# Nanobody Recognition of Ribosomal Protein bL25: A Residue-by-Residue Study

The target was large ribosomal subunit protein bL25 from Actinomycetes.

Target sequence: MAEKHILKVSERTEFGKGFARRARMNDQIPAVVYGHGADPVHVVLPYHDTFLLVKDNPNAVISLEGLKKPAMVLVKDIQRHPVKRSLMHLDLLLVKADEKVNVEVPVVIVGEPAVGTVANLDLLHVEVLAPVVDIPETIEVNVDGMQDGEVLLVSEMKLPAGVEAVTDGETVVLSVAVPQEVAVPESSGEEAAGAEDAAATEGAGEAE

Starting nanobody, numbered sequentially along its chain: EVQLVESGGGLVQAGGSLRLSCVASGITISNRFMAWYRQPPGNERDWVATIRYGRTEYADSVKGRFTVSRDNAKNTLYLQMNSLEPEDTATYYCWDFRGEIWGQGTLVTVSS

Predicted complex (target, then binder):
Amino acid sequence: MAEKHILKVSERTEFGKGFARRARMNDQIPAVVYGHGADPVHVVLPYHDTFLLVKDNPNAVISLEGLKKPAMVLVKDIQRHPVKRSLMHLDLLLVKADEKVNVEVPVVIVGEPAVGTVANLDLLHVEVLAPVVDIPETIEVNVDGMQDGEVLLVSEMKLPAGVEAVTDGETVVLSVAVPQEVAVPESSGEEAAGAEDAAATEGAGEAE
Amino acid sequence: EVQLVESGGGLVQAGGSLRLSCVASGITISNRFMAWYRQPPGNERDWVATIRYGRTEYADSVKGRFTVSRDNAKNTLYLQMNSLEPEDTATYYCWDFRGEIWGQGTLVTVSS
């Protein structure tokens, strides 16, 4: 059962660079509510409450209060200050409880591959079509017993009920290999292959 | 500094077509959330169309007649306007949702 997340927001009728700067100085975040063929609605969000909602969930679904009609939105993108990492602007896609949406969901490895091997995650996020009311926070891939040289493809992932992969099924999610020692001066150390150097997910267009 | 510069406006007869351009500098428009707005004489700015990545949406008054697109190589957003009506007379503006930046606007006048 998904937790209900609520934000109190204010619609704004003035927008532009100067207004957005002033809103941020008053602990507010400019945002836009769009989708369903409706006119975009410009709003401001309370900074602290918004930060708490999105810090651990990049695909948060939020009920907005304070508009003429209550609206449920999916956070589709967050613009952050490049140095301060503070929230600068949010893209909020209108959603309905009975629809599915395209989201990028983090992939996490669970389990242990064969002794002497490591699993290298090549696909950090998988694009899926998921019910609005049941967007998975992560997709776990179990590598128990996988051997050197084996790979796992998107088509082989076990997805939660109602969730379908959009990423091409032949895309490699992870590979299992024996760690290679990098030739370095012997006095300094040992290196193990890590999953963090997996290729970035292809920038497919964001679904609405 | 981010700048948006619209062009392509002018006088056109009803039923005609125009293509507006918005050249961006200081940002790369690929995969950017952008829109066209218009301000008819003596009225408020109205939303016309949005583009976010490969998705587009249109106001009902222009749907089927107007098409928004972009050319990433030229860093330019376009608005193709067909079957123009006198009610389409307005100053047209390019908008960047995330930077909250307007262009200067380009005037379109549709004569009957």

Every structure and binding outcome here was computed from predicted interfaces; none has been measured.

## N31E

The first mutant carried N31E in CDR1 of the binder, and its predicted binding was stronger than the starting design's. Neither Asn31 nor Glu31 held a lasting contact with the target, so the contacts do not explain the gain. The replacement did add a negative charge near the interface, which may have had a longer-range effect. N31E was carried forward in the best design so far.

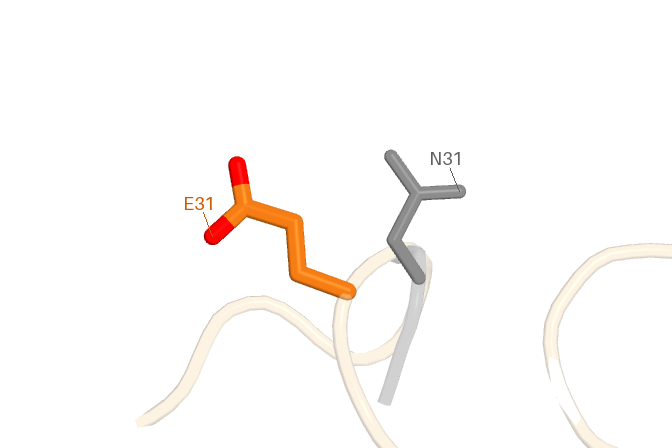
N31E in the binder, with the old side chain in gray and the new one in orange; no target residue, which would be blue, lies close enough to be drawn. Here and below, any dashes link polar atoms that lie close in one sampled model; the description keeps to bonds found in a majority of the models.

## F33L and F97W

This mutant combined F33L in CDR1 with F97W in CDR3, and its predicted binding was far weaker than that of the best design so far. Binder Phe33 had packed against target Val32, Tyr34 and Asp91. Phe97 had packed against Val32, Pro40 and His42, while its backbone hydrogen-bonded to His89. The mutant's modelled pose was too uncertain to show what replaced these contacts. Tryptophan's extra bulk may have fitted poorly, but the pair cannot be separated. Neither replacement was kept.

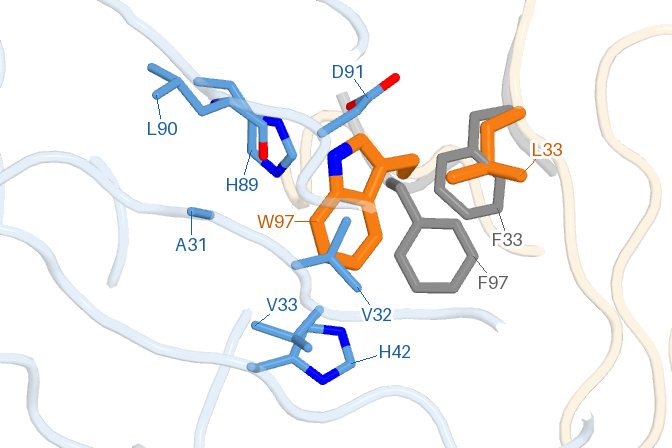
F33L and F97W laid onto the earlier design's pose, near target residues Val32, His42, His89 and Asp91.

## I101P

I101P, in CDR3, was predicted to be severely damaging. Binder Ile101 had only grazed target Lys17, so lost side-chain contact hardly accounts for the result. Proline restricts the backbone, and may have disturbed the shape of the loop, but the mutant gave no dependable pose in which to check this. Ile101 stayed in the best design so far.

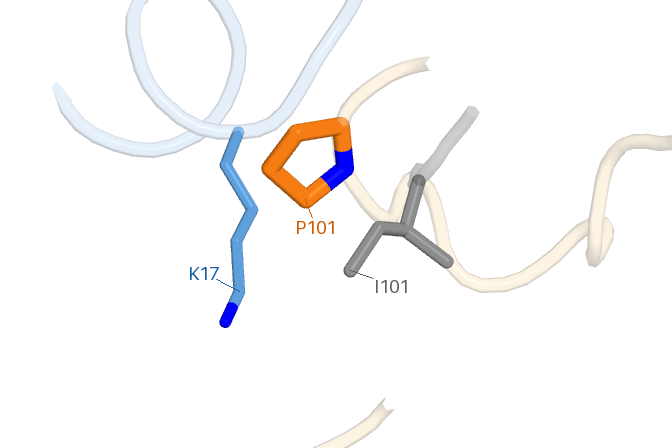
I101P laid onto the earlier design's pose, beside target Lys17.

## E100R

With E100R, also in CDR3, the modelled interaction became far weaker. Binder Glu100 had formed a salt bridge with target Arg12, packed on Gly16 and Ala20, and used its side chain to hydrogen-bond to the backbone of Gly16. Its own backbone had also paired with that of Lys17. Arginine reverses the charge, probably turning attraction to Arg12 into repulsion. No reliable new contacts could be read, and Glu100 was retained.

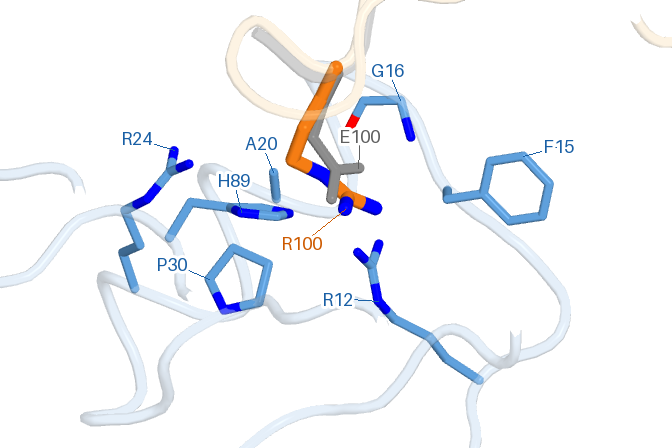
E100R laid onto the earlier design's pose, near target residues Arg12, Gly16, Ala20 and Arg24.

## F33Y

F33Y in CDR1 left predicted binding far weaker. Binder Phe33 had packed on target Val32, Tyr34 and Asp91. Tyrosine keeps the aromatic ring but adds a polar hydroxyl, which may have been poorly accommodated in this partly greasy contact. The uncertain pose leaves that unconfirmed. The best design so far kept Phe33.

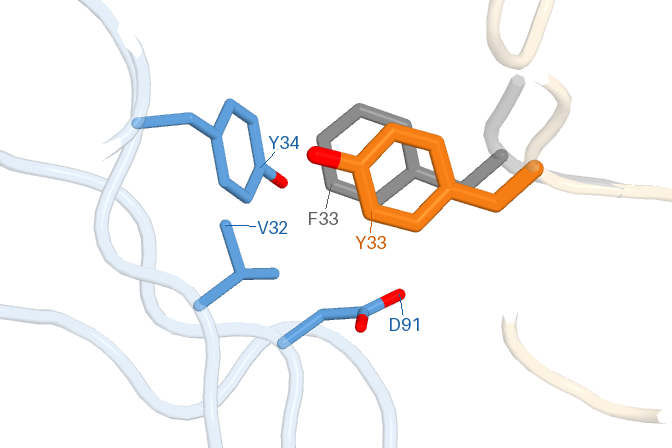
F33Y in the binder, near target residues Val32, Tyr34 and Asp91.

## R98N and I101F

R98N and I101F, both in CDR3, were together predicted to be severely damaging. Binder Arg98 had made salt bridges with target Asp77 and Asp91 and packed on Gln79; Ile101 had touched Lys17 only lightly. Asparagine is shorter than arginine and uncharged, so it may have lost much of this contact. Phenylalanine could have contributed too, and no clear pose emerged to settle the matter. Both replacements were dropped.

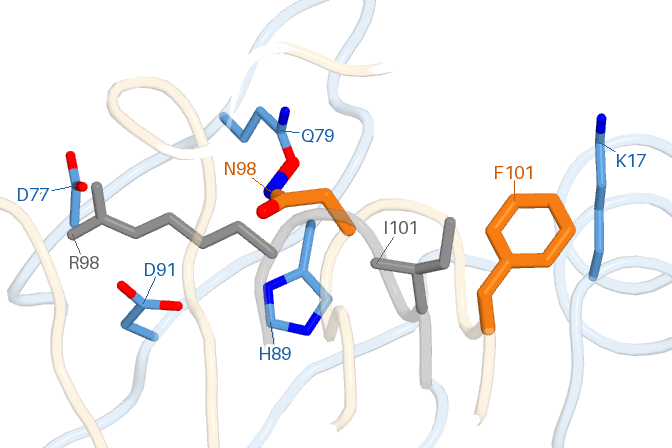
R98N and I101F in the binder, near target residues Lys17, Asp77, Gln79 and Asp91.

## E57Q and F97Y

The mutant pairing E57Q in CDR2 with F97Y in CDR3 had far weaker predicted binding than the best design so far. The side chain of binder Glu57 had packed on target Gly35 and hydrogen-bonded to the backbone of His36. Phe97 had packed on Val32, Pro40 and His42, with a backbone hydrogen bond to His89. Tyrosine brings a polar group to that largely nonpolar packing, while glutamine removes a charge; either change might have mattered. The new contacts could not be resolved, and neither replacement was carried forward.

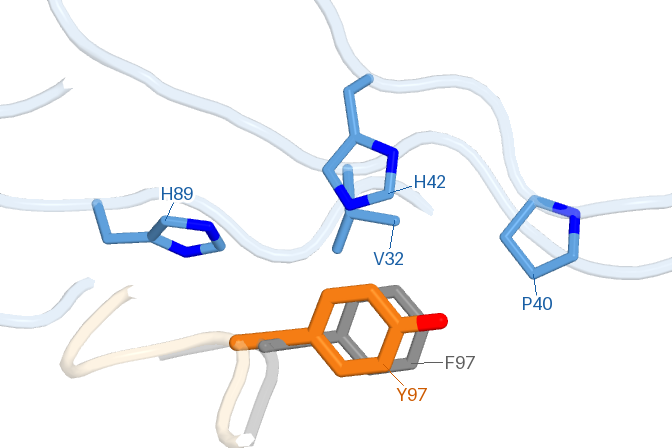
F97Y in the binder, near target residues Val32, Pro40, His42 and His89.

## T50K and F97L

T50K in CDR2 and F97L in CDR3 together made the modelled interaction far weaker. Binder Thr50 had made only slight contact with target Pro40, whereas Phe97 had packed on Val32, Pro40 and His42 and hydrogen-bonded through its backbone to His89. Leucine is nonpolar but lacks the aromatic ring, so it may have packed less fully. Lysine's added charge is another possible cause, and the poorly defined pose favored neither. The best design so far was unchanged.

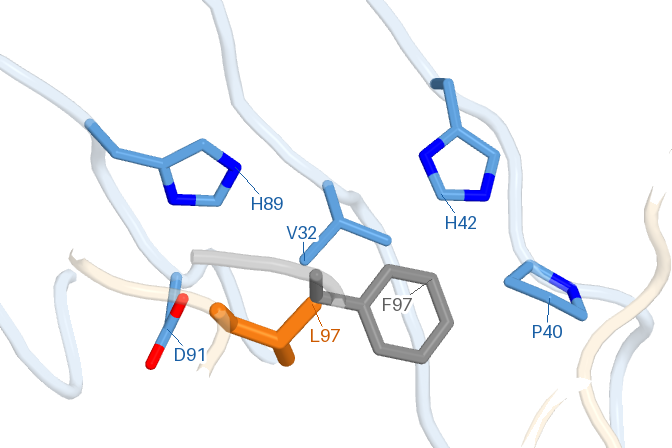
F97L in the binder, near target residues Val32, Pro40, His42 and His89.

## R55E and R98Y

R55E in CDR2 and R98Y in CDR3 were, as a pair, predicted to be advantageous. Binder Arg55 had made no lasting contact; Glu55 formed a salt bridge with target Lys76, as their opposite charges allow. Tyr98 gave up Arg98's salt bridges with Asp77 and Asp91, but hydrogen-bonded to Gln79 and Asp91 and packed on both as well as His89. Some contacts elsewhere were lost, including Phe97's backbone hydrogen bond to His89. The gain belongs to the pair, since neither replacement was tested alone. Both joined N31E in the best design so far.

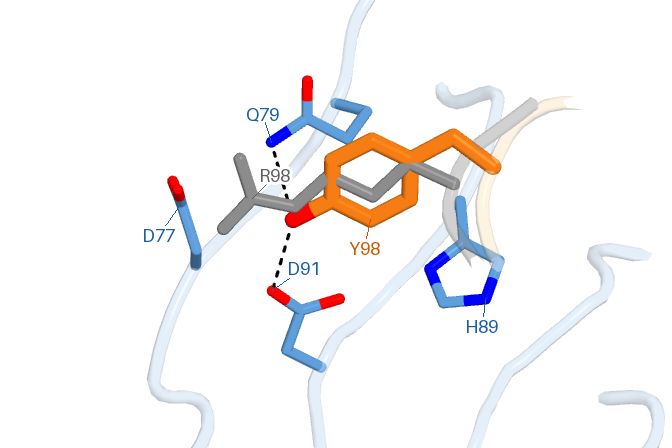
R98Y in the binder, near target residues Asp77, Gln79, His89 and Asp91.

## T50W

T50W in CDR2 was predicted to be tolerated, with binding about equal to that of the best design so far. Binder Thr50 had barely reached target Pro40, while Trp50 packed on Tyr34, aromatic against aromatic. That contact may have been offset by losses elsewhere: Trp47 no longer packed on Gly37, and Glu55 lost its salt bridge with Lys76. The replacement was not adopted.

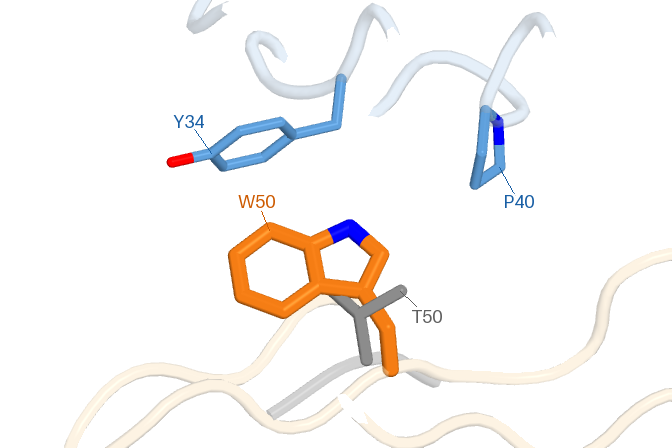
T50W in the binder, near target residues Tyr34 and Pro40.

## R52N

R52N, in CDR2, was predicted to be severely damaging. Binder Arg52 had made salt bridges with target Asp77 and Asp91, hydrogen-bonded to Tyr34 and packed on Lys76 and Asp91, despite the like charge of Lys76. Asn52 only skimmed Tyr34 and Asp91. The shorter, neutral side chain could not replace the charge pairing, which probably explains much of the loss. A new hydrogen bond from binder Tyr53 to Asp77 did not compensate. Arg52 was retained.

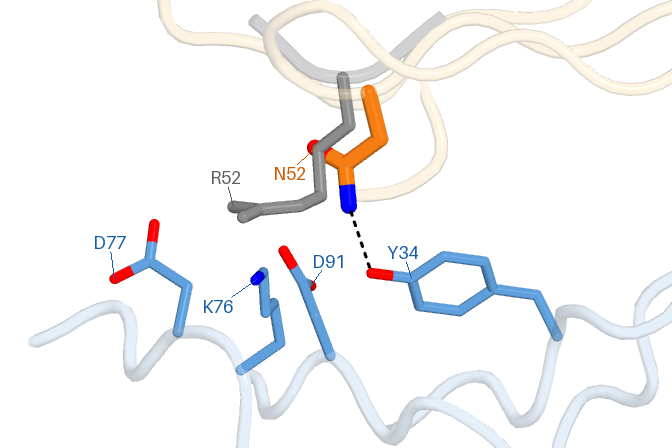
R52N in the binder, near target residues Tyr34, Lys76, Asp77 and Asp91.

## F33L

F33L, this time alone in CDR1, left predicted binding essentially unchanged. Binder Leu33 kept the packing on target Tyr34 and Asp91 but lost that on Val32. Arg52 lost its salt bridge with Asp91, while Trp95 gained a hydrogen bond to His42 and Phe97 a backbone hydrogen bond to His89. Leucine's nonpolar character probably preserved enough of the contact. Phe33 remained in the best design so far.

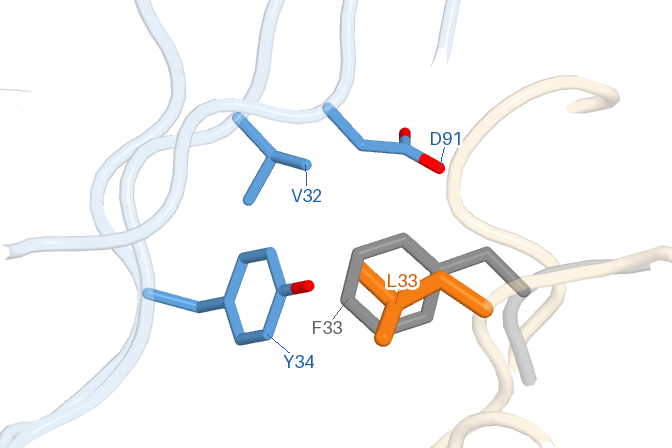
F33L in the binder, near target residues Val32, Tyr34 and Asp91.

## F33L and I101E

Combining F33L in CDR1 with I101E in CDR3 gave predicted binding level with the best design so far. Binder Leu33 again packed on target Tyr34 and Asp91, but not Val32. Glu101 packed on Lys17 and formed a salt bridge with it, where Ile101 had held no lasting contact. The new charge pair may have been offset by the loss of Arg52's salt bridge and Tyr98's contacts with Asp91. Neither replacement was carried forward.

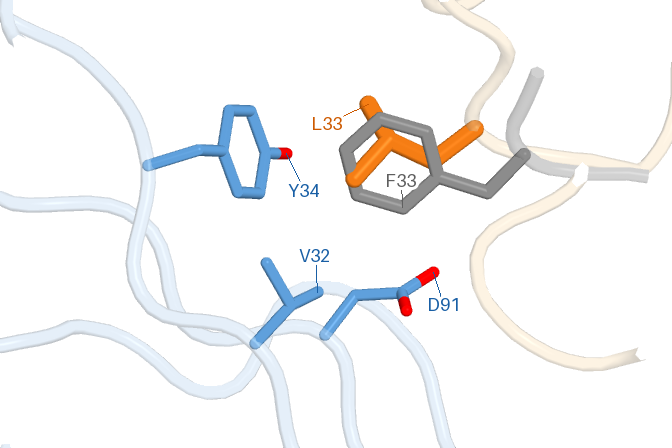
F33L in the mutant that also carried I101E, near target residues Val32, Tyr34 and Asp91.

## G26N

G26N in CDR1 was predicted to be neutral. Neither Gly26 nor Asn26 of the binder held a lasting contact with the target, and no other contact changed. A larger, polar side chain here was evidently of little consequence to the model. Gly26 stayed.

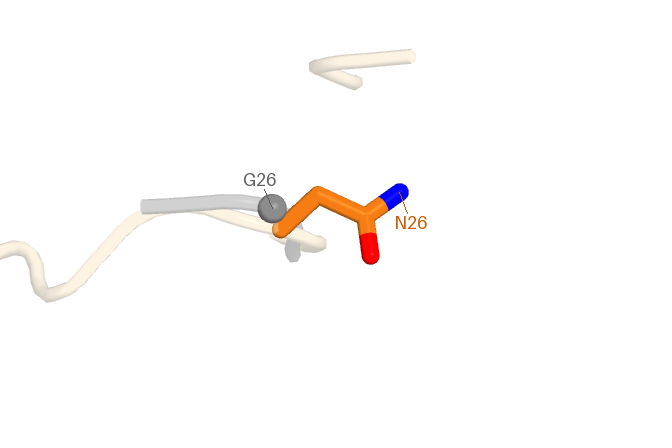
G26N in the binder, with no target residue close enough to be drawn.

## I101E

I101E alone in CDR3 was also predicted to be tolerated, without a clear gain or loss. Binder Glu101 packed on target Lys17 and formed a salt bridge with it. Meanwhile, Tyr98 lost its hydrogen bond to and packing on Asp91, which may have cancelled the benefit of the new opposite-charge contact. The best design so far kept Ile101.

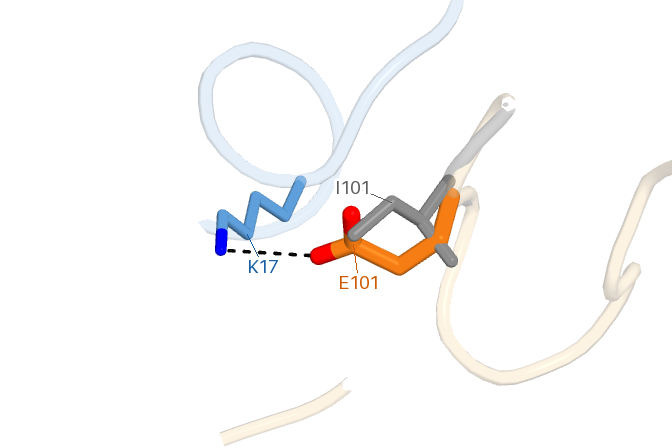
I101E in the binder, beside target Lys17.

## Y98Q

Y98Q in CDR3 left the modelled interaction about as strong as before. Binder Gln98 kept the packing on target Gln79 and the hydrogen bond to Asp91, but lost Tyr98's packing on His89 and Asp91. Its polar side chain probably preserved enough of the contact. Phe97 regained its backbone hydrogen bond to His89, while Glu55 lost its salt bridge with Lys76. Tyr98 was retained.

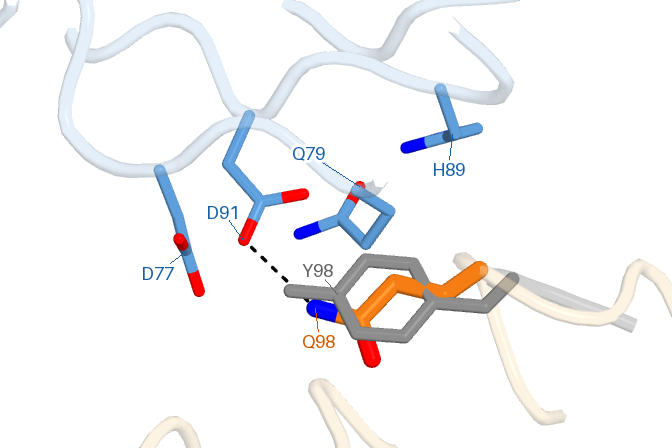
Y98Q in the binder, near target residues Asp77, Gln79, His89 and Asp91.

## The final design

The overall best design carried N31E, R55E and R98Y. Its predicted binding was far stronger than the starting design's, though the modelled interface inspired only moderate confidence.

Final nanobody sequence: EVQLVESGGGLVQAGGSLRLSCVASGITISERFMAWYRQPPGNERDWVATIRYGETEYADSVKGRFTVSRDNAKNTLYLQMNSLEPEDTATYYCWDFYGEIWGQGTLVTVSS

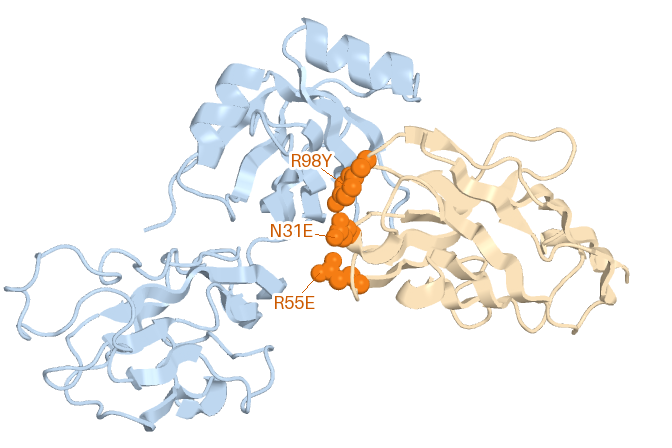
The whole final complex, with the target in pale blue, the binder in pale orange, and the side chains at positions 31, 55 and 98 as orange spheres.

## What this target wants from a binder

The predictions favored a negative side chain at binder position 100, facing target Arg12, and a long, positive one at position 52, facing Asp77 and Asp91. Each was supported by a damaging single replacement.

At position 33 they favored a nonpolar side chain: leucine was tolerated, but tyrosine was not, although the two were tested alone in different backgrounds. Phenylalanine seemed best kept at position 97, where it packed on Val32, Pro40 and His42. Tryptophan, tyrosine and leucine there all accompanied severe losses, but always with a second replacement. Glu57 also merits caution, having been changed only alongside Phe97. Trp47 and Trp95 supplied further aromatic contacts and were never varied.

Position 98 accepted tyrosine or glutamine, both able to hydrogen-bond to Asp91, while asparagine appeared only in a damaging pair. Glu55 suited Lys76, yet two mutants lost that salt bridge without weaker predicted binding, so it may not be essential. Position 101 tolerated glutamate, but proline was best avoided. Position 50 tolerated tryptophan, and position 26 asparagine. Glu31 was favored for reasons the contacts do not reveal.